A minibinder for PhnH, followed one design at a time

The target is the alphaproteobacterial protein PhnH, the alpha-D-ribose 1-methylphosphonate 5-triphosphate synthase subunit, with this sequence: MQTAPHPDARERRDNASFHALMMALSRPGTVQELPEPGAGPIAAALLDRECRVYADDAALSGHLRQTGAALVPLAEADHLFVSLDSAAGVTALGAAQVGSFLYPDGGATVIAPARIGEGAHLTLTGPGIDGSVSLQLGGLDPSLWEARRRLCRYPEGIDLFFIDGARVIGLPRSTAVQEG
The starting binder, a minibinder of 75 residues, was: MAKREVSEESIQEVIDFYEEAGYSPTGEPVYADPDKRTAVLQFASEEGLSFVVIVFLDPDGDYVIKLIRRRRRRR
Nothing here was measured in a laboratory: the structures are computed, and each effect was called from how a structure prediction model rated the interface.

The first design made one substitution in the binder, L67->F on strand 3. After L67->F, the binder was predicted to show a loss in affinity relative to the template, meaning the best design so far, so the starting sequence stayed in place. L67 had no steady contact with the target, and the model could not place F67 reliably. The contacts do not explain the loss, though the larger aromatic ring may have been hard to fit.

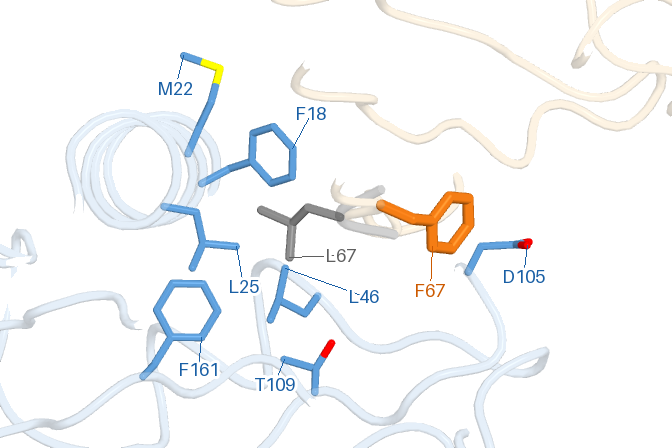
Close-up of L67->F, with the old side chain in gray, the new one in orange and target residues, including F18, M22 and F161, in blue. The close-ups each come from a single predicted structure, whose polar contacts are dashed; a bond that most other predictions lack is treated as absent in the text.

The next design combined four substitutions: V52->A, F56->A and D58->S on strand 2, and I65->L on strand 3. Predicted affinity for this variant went up, and all four were carried into a new template. A52 still touched the target's F18 and now reached M22 as well. A56 kept its contact with P127 but gave up S26, while S58 rested against P127, which D58 had only grazed. Nearby, the binder's L57 gained a backbone-to-backbone hydrogen bond with G128. Smaller side chains may have let strand 2 sit closer, but the four changes were never separated here.

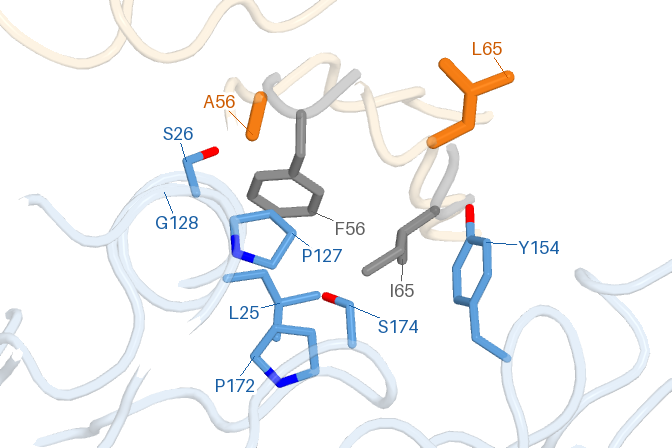
Close-up of F56->A and I65->L near the target's S26, P127 and Y154.

P59->V came next, in the loop after strand 2. As long as P59->V was included, the binder was predicted to underperform the template by a wide margin, and P59 was kept. P59 had no steady contact with the target, and V59 came with no trustworthy placement. The contacts therefore offer no reason for so large a drop.

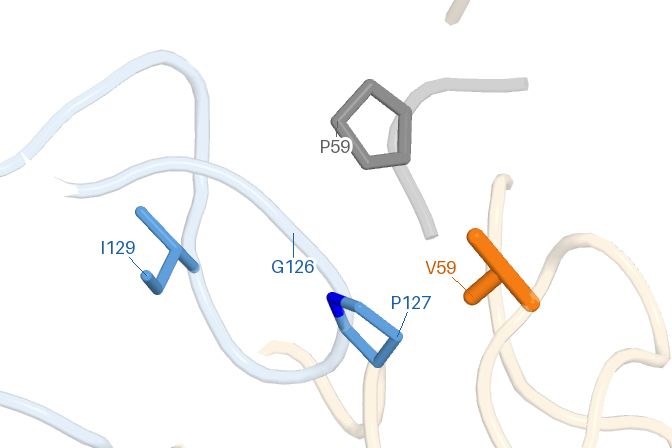
Close-up of P59->V, laid onto the earlier design's pose, near the target's G126, P127 and I129.

Two neighbors on strand 3 then changed together, V64->I and L65->A. Following this pair, the complex with the target was predicted to be less stable, and the template did not change. V64 had packed against P127 and S174; I64 instead made a backbone hydrogen bond to Y154, and A65 only brushed P172. The whole pose shifted, and the hydrogen bonds from T38 to the backbone of S26 and from R70 to N15 disappeared. Those losses probably mattered, but neither substitution can be blamed alone.

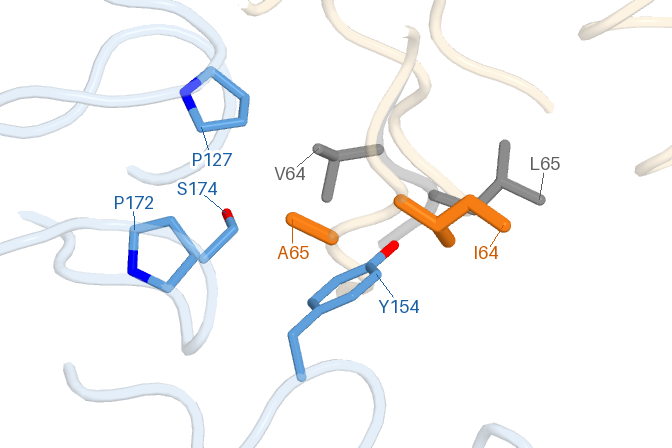
Close-up of V64->I and L65->A near the target's P127, Y154, P172 and S174.

The following design replaced a charged residue near the binder's C-terminus, R70->Q. Adding R70->Q to the binder was predicted to make binding much tighter, and Q70 joined the template. Both side chains hydrogen-bonded to the target's N15 and packed on F18, so the direct contacts were the same. N15 is uncharged, so a neutral, polar glutamine may simply suit it better than a positive charge. Nearby, I68 exchanged its contact with M22 for new ones with L46 and F161.

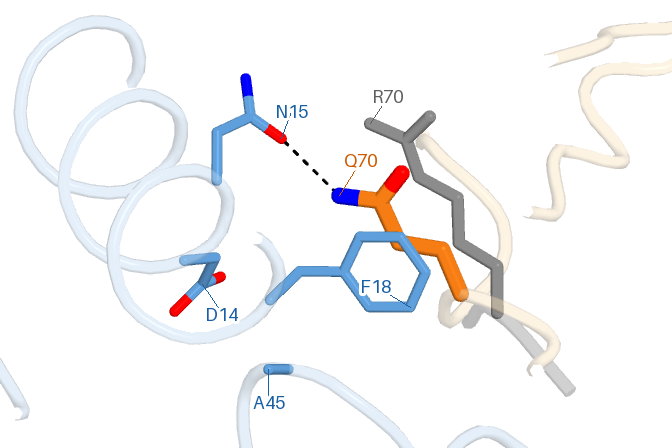
Close-up of R70->Q near the target's D14, N15, F18 and A45.

I68->L altered the strand 3 residue that sat among F18, L25, L46 and F161 of the target. After I68->L, the binder was predicted to show a loss in affinity relative to the template, so I68 remained. L68 gained L21 and M22 but let go of F161. Around it, V64 lost P127 and Y154, and P59 lost G126. Both side chains are greasy and similar in size, so the difference may lie in shape and in those lost neighboring contacts.

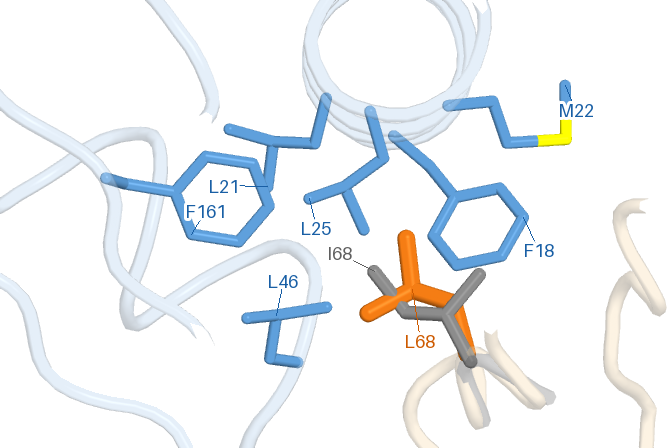
Close-up of I68->L among the target's F18, L21, M22, L25, L46 and F161.

Attention moved back to strand 2 with S58->L. Predicted affinity for the S58->L variant went down sharply, and S58 was retained. The serine had packed against the target's P127, whereas the model offered no dependable position for the leucine. A likely reason is size: leucine is much bulkier than serine.

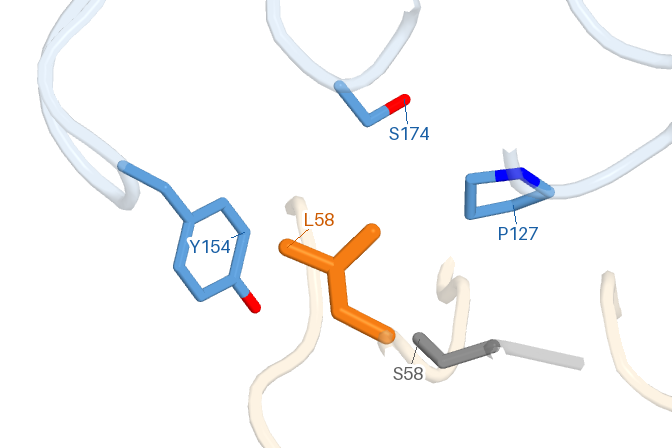
Close-up of S58->L near the target's P127, Y154 and S174.

S10->A fell on helix 1, away from the target. As long as S10->A was included, the binder was predicted to outbind the template, and A10 was carried forward. Neither residue had a steady contact with PhnH, so the contacts do not account for the gain. Alanine favors helices more than serine does, so a steadier helix is one possible explanation.

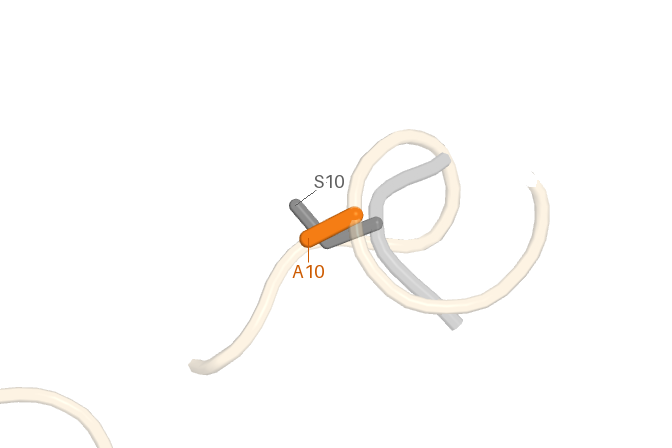
Close-up of S10->A, with no target residue near enough to be drawn.

R69->L removed a positive charge from strand 3. Following R69->L, the complex with the target was predicted to be far less stable, and R69 stayed. The arginine had formed salt bridges with D48 and E50 of the target. Leucine carries no charge and cannot replace them, which is probably why the model no longer found a convincing interface.

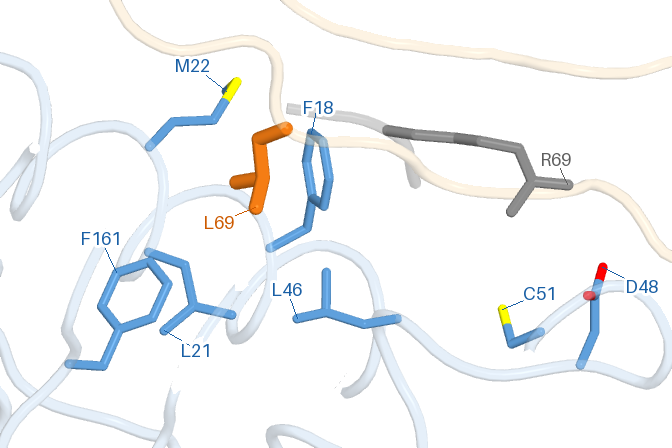
Close-up of R69->L near the target's D48, L46, F18 and F161.

Another design carried four substitutions: T38->I and Q42->E on strand 1, I68->E on strand 3, and Q70->R in the loop beyond it. Adding them to the binder was predicted to make binding much weaker, and none was kept. The template's T38 hydrogen-bonded to the backbone of S26, Q42 packed on M22, I68 sat among greasy target residues, and Q70 held N15. None of the replacements could be placed with confidence. A negative charge at position 68, facing F18, L25, L46 and F161, is a plausible contributor, but the bundle does not isolate it.

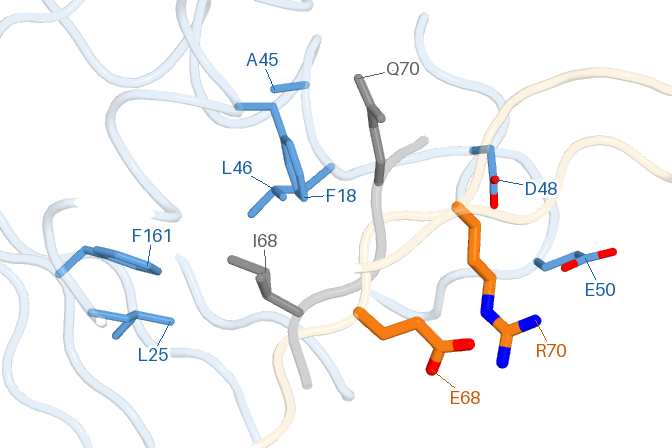
Close-up of I68->E and Q70->R, laid onto the earlier design's pose, near the target's F18, L46, D48 and F161.

Four scattered changes followed: V30->T, V40->I, P59->A and R74->E. After these substitutions, the binder was predicted to show parity in affinity with the template, which was left as it was. I40 kept M22 and added S26, and E74 formed a salt bridge with the target's R10. A59 lost the contact that P59 had by then made with G126, while position 30 touched nothing steadily before or after. Gains and losses may have cancelled, though the combination cannot show that.

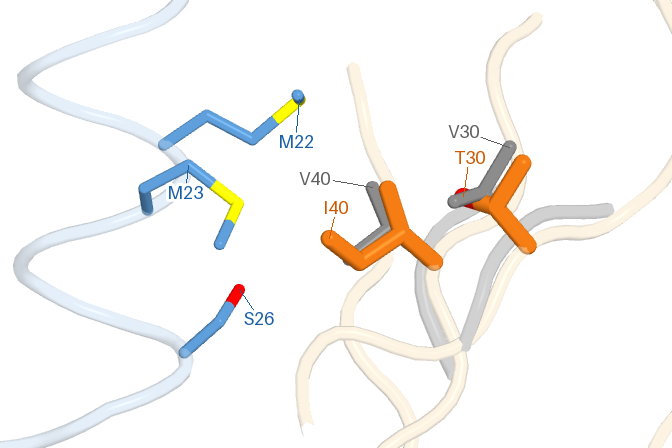
Close-up of V30->T and V40->I near the target's M22, M23 and S26.

Q42->E was then tried by itself. Predicted affinity for the Q42->E variant stayed about the same, so the template kept Q42. Both side chains packed on the target's M22. They are close in size, which may be why the added negative charge made little difference.

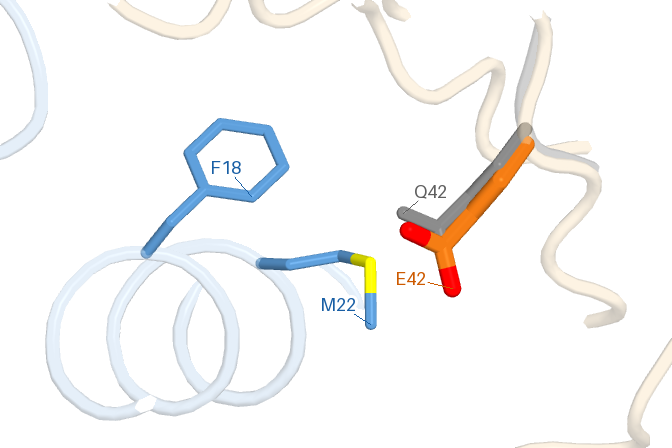
Close-up of Q42->E near the target's F18 and M22.

R37->E reversed a charge in the loop before strand 1. As long as R37->E was included, the binder was predicted to underperform the template badly, and R37 was kept. R37 had packed on G128 and D130 of the target, but E37 had no reliable placement. D130 is negative, so a glutamate beside it would probably be repelled where an arginine is attracted.

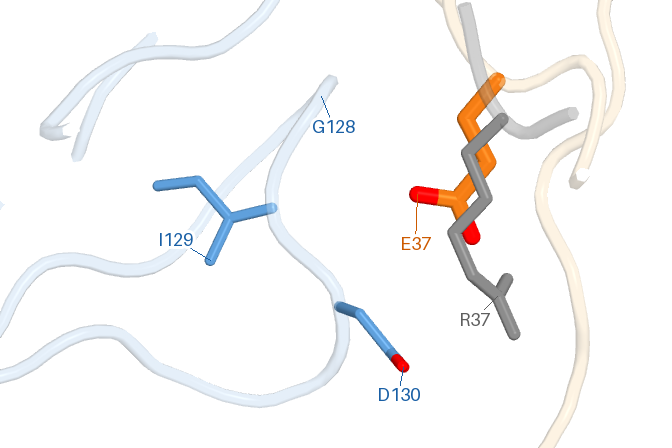
Close-up of R37->E near the target's G128, I129 and D130.

The next combination was T38->I, A56->F, D60->N and Q70->R. Following these four, the complex with the target was predicted to be far less stable, and the template held. T38 lost its dependable hydrogen bond to the backbone of S26, A56 its contact with P127, and Q70 its hold on N15; D60 had made no steady contact. Isoleucine cannot offer threonine's side-chain hydrogen bond, which may have contributed, but the blame cannot be divided among the four.

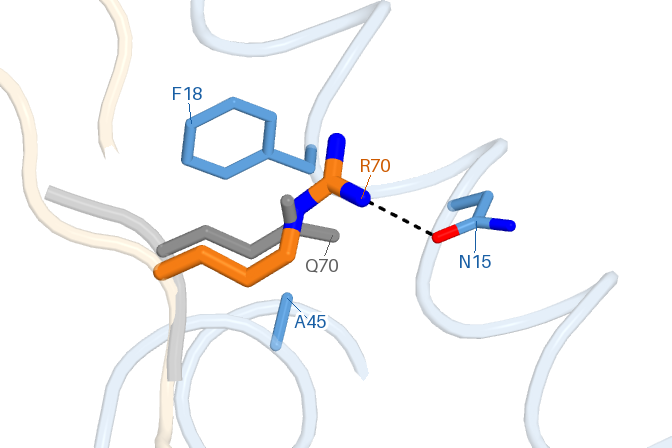
Close-up of Q70->R near the target's N15, F18 and A45.

A52->V restored the starting residue at one position on strand 2. Adding A52->V to the binder was predicted to make binding much weaker, and A52 was retained. Both residues packed on the target's F18 and M22, so their own contacts do not explain the drop. Elsewhere, R37 lost G128, Q42 lost M22 and P59 lost G126. Valine's extra bulk may have disturbed the fit around it.

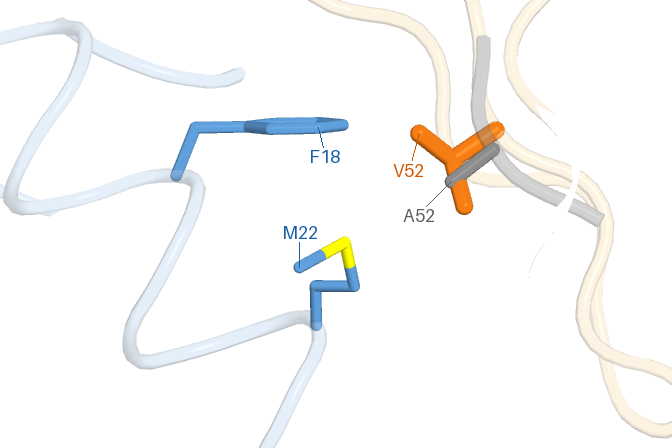
Close-up of A52->V near the target's F18 and M22.

Strand 3 then took K66->I together with I68->L. After this pair, the binder was predicted to show a gain in affinity over the template, and both were carried forward. K66 had formed a salt bridge with D159 but also lay near the positive R173; I66 gave up the salt bridge and packed on L25 and P172. This time L68 kept F18, L25, L46 and F161 and added L21. Since I68->L alone had been predicted to do worse in an earlier template, its greasy neighbor at 66 probably helped.

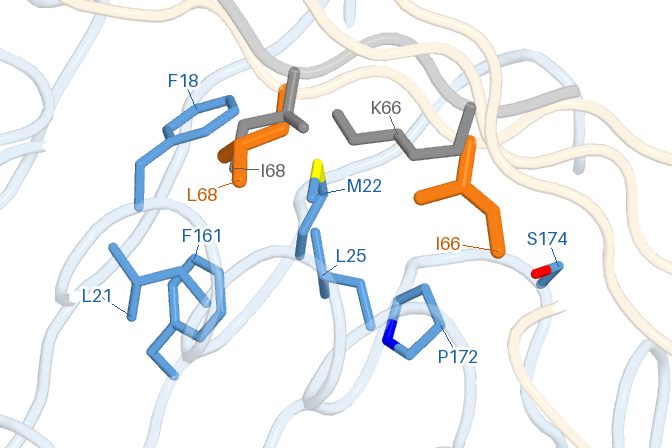
Close-up of K66->I and I68->L near the target's F18, L21, L25, F161 and P172.

F51->Y added a hydroxyl group to an aromatic residue on strand 2. Predicted affinity for the F51->Y variant stayed about the same, and the template kept F51. F51 had packed on the target's P104, while Y51 only skimmed D105. Contacts from F17, Y18 and L67 to L102 and Y103 also vanished, so the contacts would have suggested a loss that the prediction did not show.

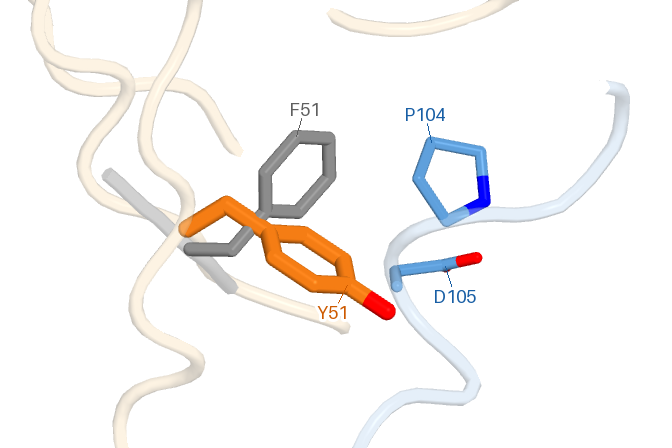
Close-up of F51->Y near the target's P104 and D105.

The best design overall was therefore the template carrying S10->A, V52->A, F56->A, D58->S, I65->L, K66->I, I68->L and R70->Q, predicted to bind far better than the start: MAKREVSEEAIQEVIDFYEEAGYSPTGEPVYADPDKRTAVLQFASEEGLSFAVIVALSPDGDYVLILLRQRRRRR

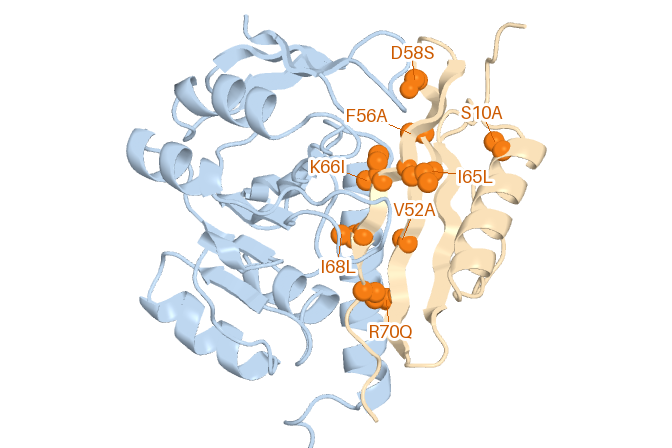
The whole final complex, with the target in pale blue, the binder in pale orange and the side chains that differ from the start as orange spheres.

For this target, the predictions favor a greasy strand 3 flanked by well-placed charges. Position 68 calls for a greasy side chain among the target's F18, L21, L25, L46 and F161, with leucine favored only alongside I66. R69 should stay positive to face D48, and R37 to face D130. Position 70 favors neutral glutamine for N15; arginine did worse there at the start, and both later bundles that restored it fell sharply.

On strand 2, the predictions favor a small residue at 52, where valine alone was costly. Alanine at 56 and serine at 58 look suitable too, although both arrived in a group; leucine at 58 is best avoided. T38 is worth keeping, with some doubt, because isoleucine was tried only in failing bundles. Valine at 59 is also best avoided, while positions 42 and 51 appear tolerant of the single changes tried.